The nanobody covered a patch of a Staphylococcus GNAT family N-acetyltransferase where an extended loop near the start of the chain ran alongside two helices. The surface mixed exposed backbone, aliphatic side chains and acidic residues.

Target sequence: MFEKVDVIDSALLDLLLLANPSKELLLEHLESGECFIYKNNFEVLGCYVLKEINKNRVELLDIAVSENKQGLGIGKKLLSHLFNYVKKSGYAEIIVGTGISSI

Starting nanobody (VHH), the binder: QVQLQESGGGLVQAGGSLRLSCAVSGIIFSKHIMYWYRQAPGKQRELVAIILKRGRLVYADSAKGRFTISRDNTKNTVYLQMDNLKPEDTAVYYCNAEYDGRQYWGQGTQVTVSS

Residues are numbered sequentially along each chain, without an antibody numbering scheme. Every structure and binding effect described here was computed, and none was measured. Each mutant was built on and compared with the working design, meaning the best one so far.

## Mutant 1

The first substitutions were Arg56Ser in CDR2 and Glu98His in CDR3. Arg56 had packed against the target's Ile8 and Leu30, hydrogen-bonded to the backbone of Leu30 and Gly33, and formed a salt bridge with Glu34. Binder Glu98 had sat near the like-charged target Glu24.

The pair was predicted to be severely damaging, and no reliable complex emerged. Losing the arginine's reach may have outweighed any relief of charge repulsion, though the two effects could not be separated.

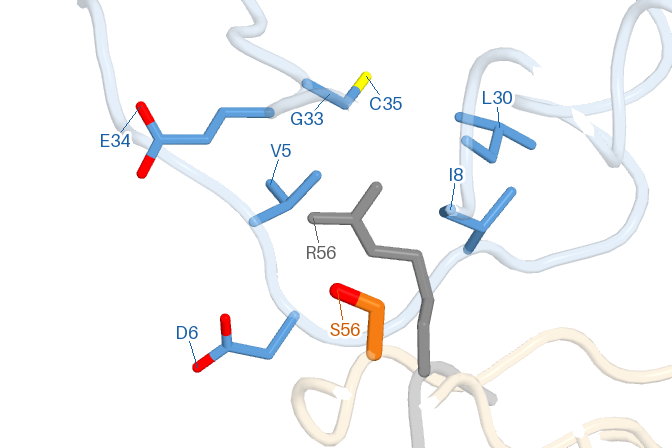
Arg56Ser is shown near target Ile8, Leu30, Gly33 and Glu34, with the old side chain gray, the new one orange and target residues blue. These views use one predicted model apiece and draw its polar contacts as dashes; the description keeps to bonds found in a majority of the models.

## Mutant 2

Lys53Ser was combined with Arg56His. Lys53 had rested against target Glu31 and hydrogen-bonded to it through its own backbone, while Arg56 held the contacts just described.

By the model, this mutant was far less likely to bind, and its placement was uncertain. Removing two long, positive side chains beside an acidic surface was a plausible cause. The starting sequence remained the working design.

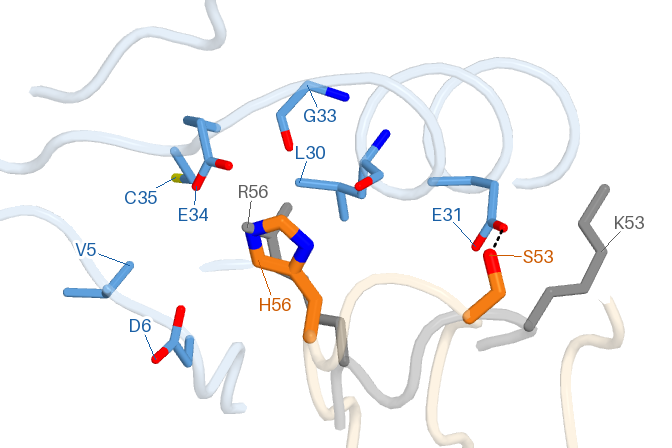
Arg56His and Lys53Ser are shown near target Leu30, Glu31, Gly33 and Glu34.

## Mutant 3

Ile50Ala shortened a CDR2 side chain that had packed on target Leu27. Alongside it, Arg56Ile replaced the arginine that reached Leu30, Gly33 and Glu34.

The predicted effect was strongly positive, and this became the working design. Ala50 made no lasting contact, and Ile56 packed against target Asp6. Binder Arg54 now hydrogen-bonded to the backbone of target Leu30, Glu31 and Gly33, while framework residues Asp61 and Lys64 let go of target Ser10 and Asp9.

Arg54 seemed to have taken over from Arg56 at the end of the helix, where free backbone carbonyls suit a positive hydrogen-bond donor. Isoleucine, which favors an extended backbone, may have supported this arrangement better than serine or histidine, although each came with a different second substitution.

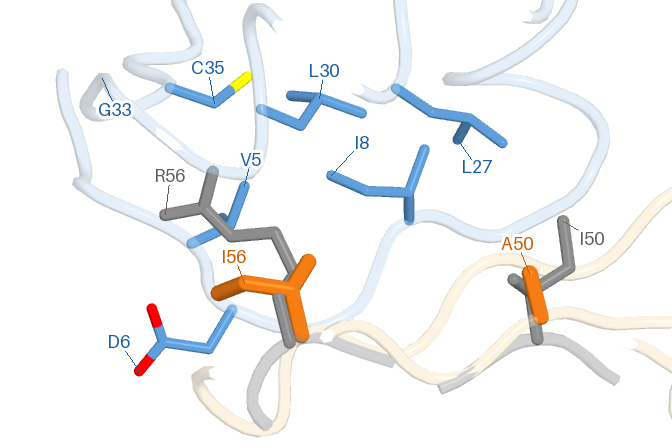
Arg56Ile and Ile50Ala are shown with target Asp6, Ile8, Leu27, Leu30 and Gly33.

## Mutant 4

Leu52Tyr and Arg54Gln both altered CDR2. Leu52 had packed on target Leu30 and Glu31, and Arg54 had lain against Glu31 while bonding to the nearby backbone.

These changes were expected to hurt badly, and the model found no convincing pose. Tyrosine may have been too bulky against the helix, and glutamine lacks arginine's charge and reach.

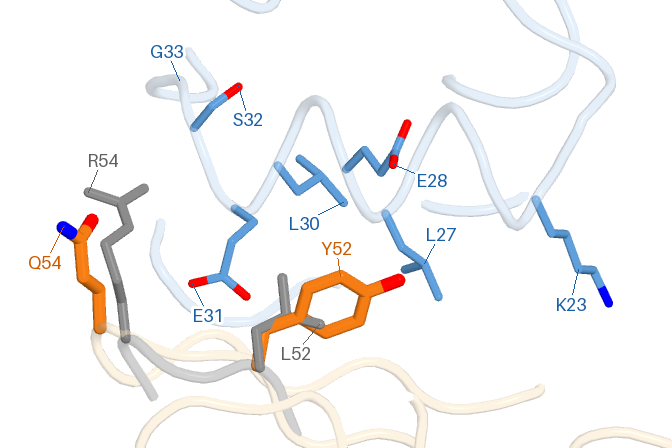
Arg54Gln and Leu52Tyr, laid onto the earlier design's pose, are shown near target Leu27, Leu30, Glu31 and Gly33.

## Mutant 5

Tyr35His changed a CDR1 residue that had packed on target Leu27. Arg54Asn replaced the donor to the backbone of target Leu30, Glu31 and Gly33.

A large destabilization of the complex was predicted, with no dependable binding position. Asparagine, like glutamine, probably could not reproduce the arginine's bonds, and histidine offered Leu27 a smaller, more polar ring.

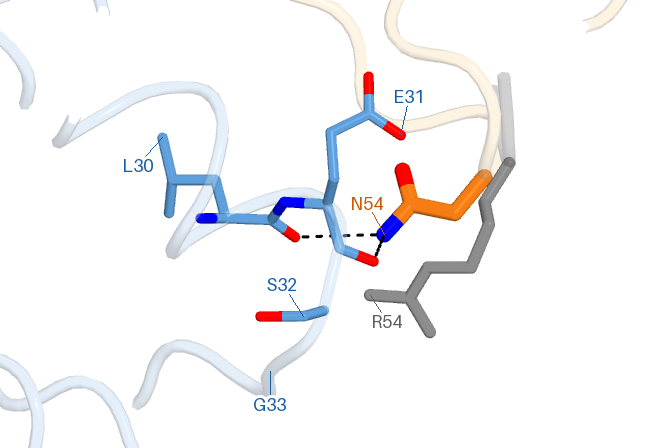
Arg54Asn is shown beside target Leu30, Glu31, Ser32 and Gly33.

## Mutant 6

Next came Val58Leu and Tyr59Met. Val58 had nestled among target Ile8, Leu13 and Leu27. Tyr59 had packed on target Val7 and paired, backbone to backbone, with Ile8 and Ser10.

The predicted effect was negative. Leu58 touched only Ile8, and Met59 kept Val7 and the Ile8 bond but lost the bond to Ser10. Binder Ile33 replaced Tyr35 against target Leu27, and Lys64 regained its salt bridge to target Asp9. The binder appeared to have shifted, suggesting that side-chain shape mattered here as well as hydrophobicity.

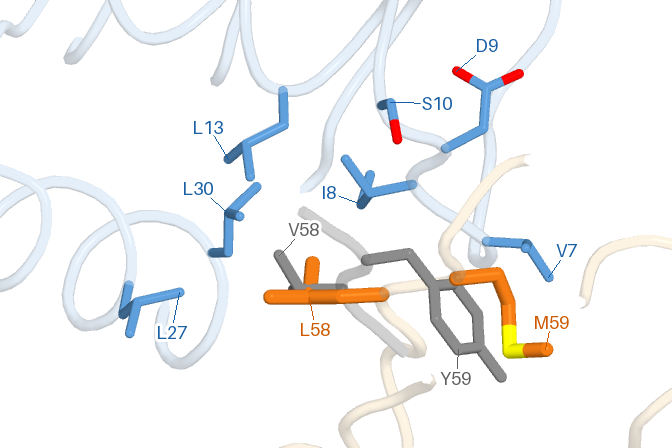
Tyr59Met and Val58Leu are shown with target Val7, Ile8, Ser10, Leu13 and Leu27.

## Mutant 7

Leu52Tyr was tried again, now with Lys53Arg. Both old residues had packed on target Glu31, and Leu52 also on Leu30.

Binding became much less likely in the model, which could not place the nanobody with confidence. Since Arg54 was intact and position 53 kept its charge, suspicion fell on the bulky tyrosine, though it was never tested alone.

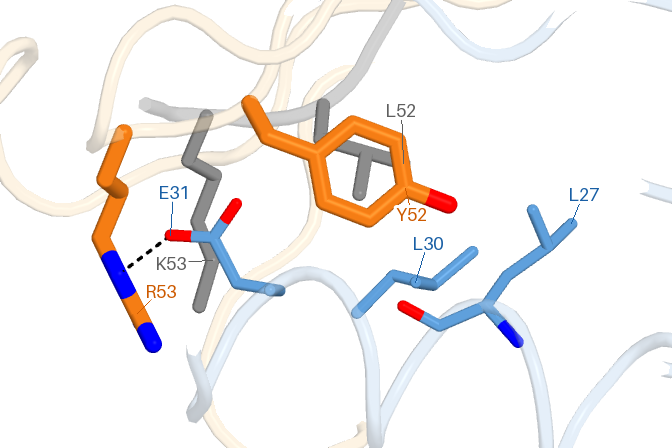
Leu52Tyr and Lys53Arg are shown near target Leu27, Leu30 and Glu31.

## Mutant 8

This mutant carried Ile33Pro in CDR1 and Leu57Gln in CDR2. Ile33 had only grazed target Glu31. Leu57 had packed on target Val7 and formed backbone hydrogen bonds with Asp6 and Ile8.

Both were predicted to be tolerated, with essentially no change, and the working design stayed as it was. Pro33 and Gln57 kept their predecessors' contacts, although Arg54 stopped packing on target Glu31. Position 57 bonded through its main chain, which probably explained why a polar side chain could serve.

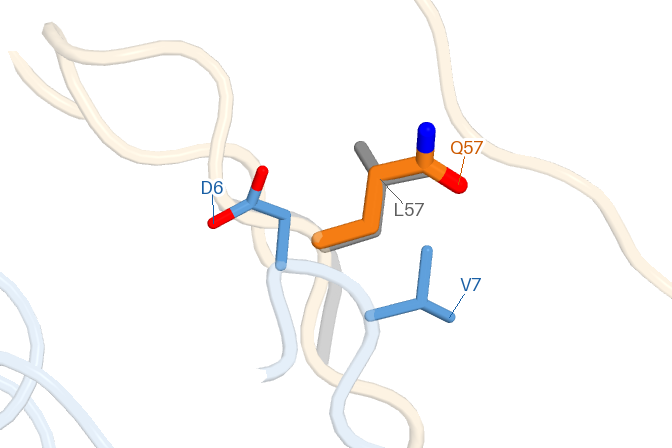
Leu57Gln is shown next to target Asp6 and Val7.

## Mutant 9

Ile56Val trimmed the side chain lying on target Asp6, and Leu57Phe put a ring at the position lying on target Val7.

The combination was predicted to be highly damaging. Yet Val56 touched both Asp6 and Ile8, and Phe57 kept the packing and backbone bonds. Further away, Tyr35 lost target Leu27 and Arg54 stopped packing on target Glu31. A small shift may have loosened the grip on the helix, but the contacts did not explain so large a decline.

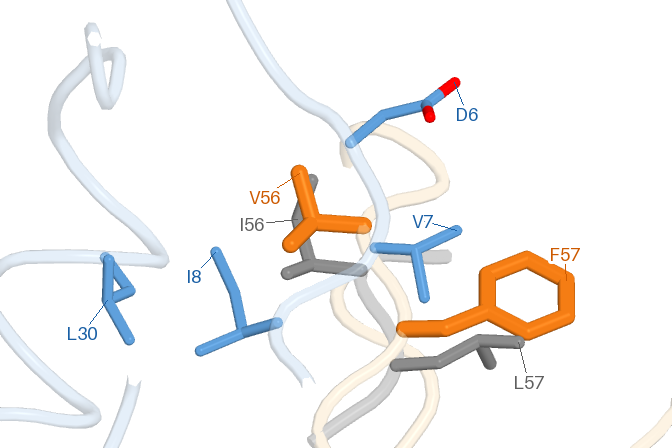
Leu57Phe and Ile56Val are shown with target Asp6, Val7, Ile8 and Leu30.

## Mutant 10

Val58Trp and Tyr59Arg replaced the valine among target Ile8, Leu13 and Leu27 and the tyrosine that lay on Val7 and bonded to Ile8 and Ser10.

The model gave a strongly negative effect and no trustworthy pose. Tryptophan was probably too large for a space where even leucine had made fewer contacts than valine, and arginine would have offered Val7 a poorer nonpolar surface.

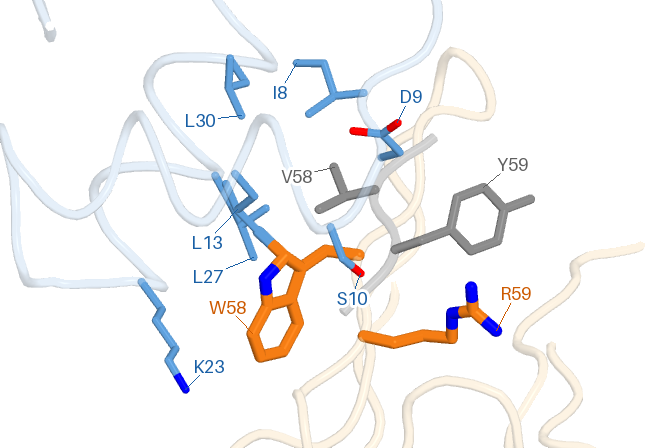
Val58Trp and Tyr59Arg are shown near target Ile8, Ser10, Leu13 and Leu27.

## Mutant 11

Lys31Glu reversed a charge in the binder's CDR1, and Ala50Ile restored the original residue in CDR2. Neither old side chain had been in steady contact with the target.

This pair was predicted to be advantageous and was carried forward. Ile50 packed on target Leu27 again, while the binder's new Glu31 made no stable contact. The recovered hydrophobic packing was the likelier reason, though the charge change may have contributed. That reading suggested the gain in mutant 3 had come despite Ile50Ala.

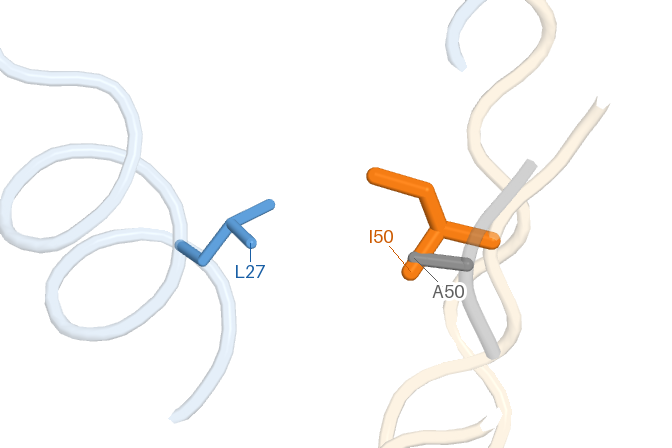
Ala50Ile is shown beside target Leu27.

## Mutant 12

Leu52Gly and Arg54Ser were introduced together. Leu52 by now packed on target Leu27, Leu30 and Glu31, and Arg54 bonded to the backbone at the end of that helix.

They were predicted to destabilize the complex greatly, leaving no well-defined pose. Glycine offered no side chain for packing, and serine was presumably too short to stand in for arginine.

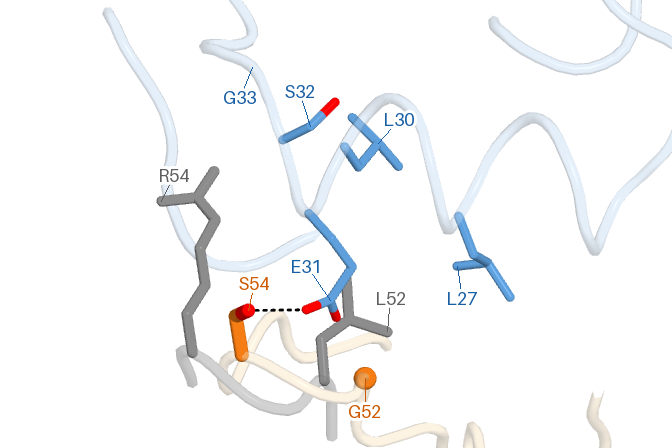
Arg54Ser and Leu52Gly are shown near target Leu27, Leu30, Glu31 and Gly33.

## Mutant 13

Ile50Met changed the residue on target Leu27, and Leu57Tyr the one that packed on Val7 and paired with Asp6 and Ile8.

The mutant was far less likely to bind, by the model, and could not be positioned reliably. As in mutant 9, an aromatic ring at 57 accompanied a large loss, hinting that it fitted poorly. Flexible methionine may also have packed less well than isoleucine.

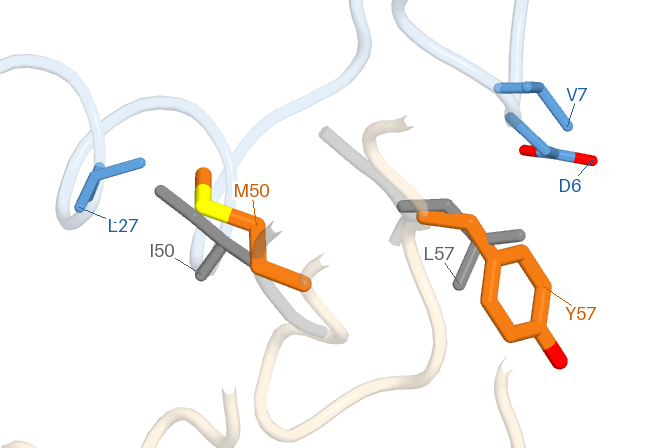
Leu57Tyr and Ile50Met are shown near target Asp6, Val7 and Leu27.

## Mutant 14

Phe29Val in CDR1 was paired with Tyr99Phe in CDR3. Neither old residue had touched the target consistently.

The substitutions were expected to help, and the mutant became the working design. The new residues made no steady contact either, and the only interface change was the loss of a bond from Arg54's own backbone to target Glu31. The contacts did not account for the gain, which may have arisen within the nanobody's loops.

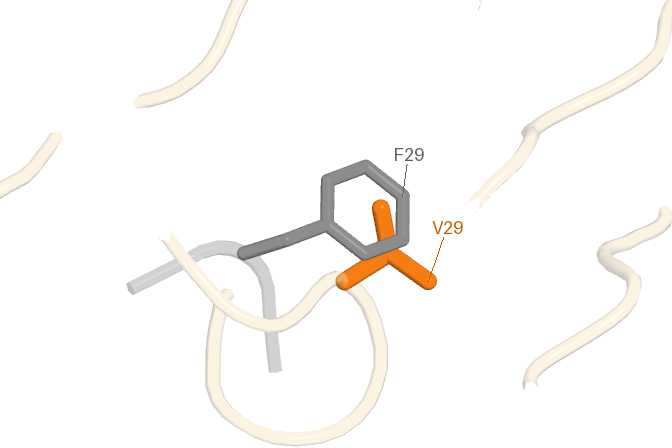
Phe29Val is shown with no target residue close enough to draw.

## Mutant 15

Tyr35Leu replaced the ring resting on target Leu27, and Leu57Val shortened the side chain on target Val7.

The predicted effect was large and negative. Val57 kept the packing and the backbone bonds to Asp6 and Ile8, but Leu35 lost steady contact with the target. This pointed toward a need for tyrosine's reach at 35, without excluding a cost from valine.

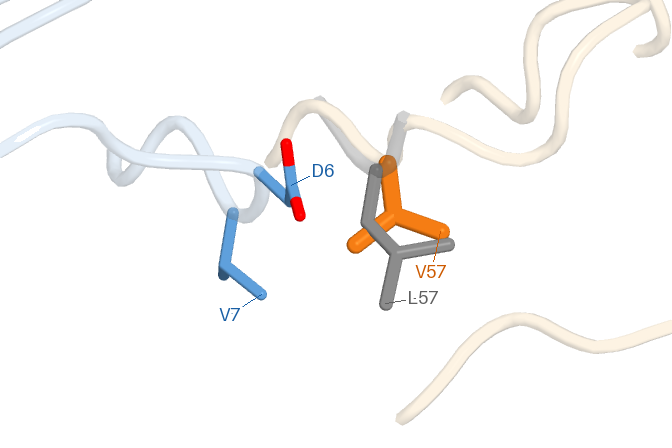
Leu57Val is shown next to target Asp6 and Val7.

## Mutant 16

Leu52Ile moved the branch point of the side chain covering target Leu27, Leu30 and Glu31. Tyr59Asp replaced the ring on target Val7.

Severe damage was predicted, and no credible complex formed in the model. Aspartate removed a nonpolar surface and brought negative charge near target Asp9, a likely penalty whatever the isoleucine contributed.

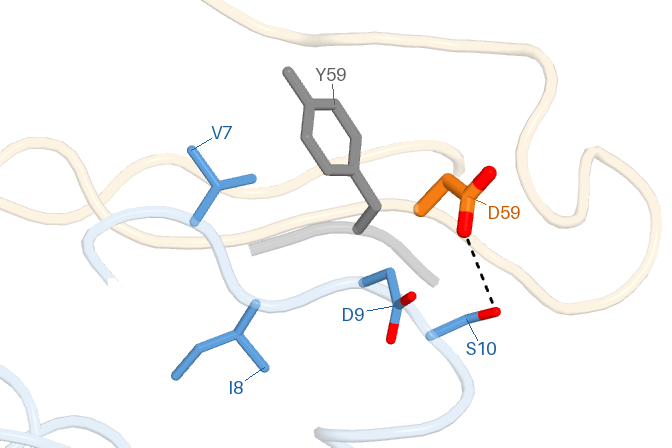
Tyr59Asp is shown near target Val7, Ile8, Asp9 and Ser10.

## Mutant 17

Leu52Ile, at the same helix contact, was combined with Val58Ser. Val58 had packed on target Ile8 and Leu13.

This was expected to hurt greatly, and the pose was again uncertain. Small, polar serine probably left the hydrophobic patch poorly covered. Isoleucine at 52 was common to this loss and the previous one, so it may have shared the blame.

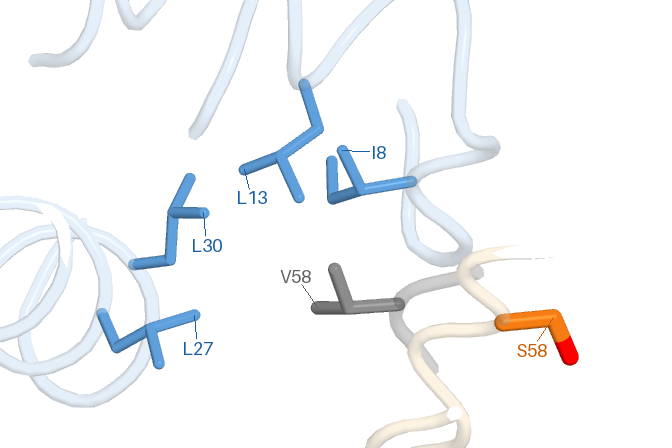
Val58Ser is shown near target Ile8, Leu13, Leu27 and Leu30.

## The resulting design

Mutant 14 was the best design overall, carrying Phe29Val, Lys31Glu, Arg56Ile and Tyr99Phe relative to the start. It had a confidently modelled interface and was predicted to be far more likely to bind than the starting nanobody.

Final sequence: QVQLQESGGGLVQAGGSLRLSCAVSGIIVSEHIMYWYRQAPGKQRELVAIILKRGILVYADSAKGRFTISRDNTKNTVYLQMDNLKPEDTAVYYCNAEFDGRQYWGQGTQVTVSS

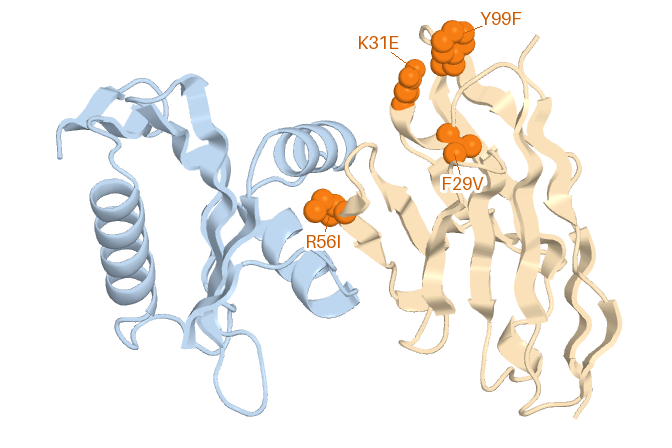
The whole final complex is shown with the target pale blue, the binder pale orange and side chains that differ from the start as orange spheres.

The predictions favored an interface carried mainly by CDR2, with binder residues 57 and 59 pairing with the backbone of target Asp6, Ile8 and Ser10. Along that stretch they favored isoleucine at 56, leucine or glutamine at 57, compact valine at 58 against Ile8 and Leu13, and tyrosine at 59 over Val7. On the helix, they favored Tyr35, Ile50 and Leu52 around target Leu27, Lys53 against Glu31, and Arg54 bonding to the backbone of Leu30, Glu31 and Gly33. The original salt bridges to Asp9 and Glu34 appeared dispensable.

Because substitutions always came in pairs, the warnings for individual positions were inferences. The predictions argued against aromatic rings at 57, changes of size or shape at 52 and 58, giving up the tyrosines at 35 and 59, and any shorter, neutral replacement for Arg54.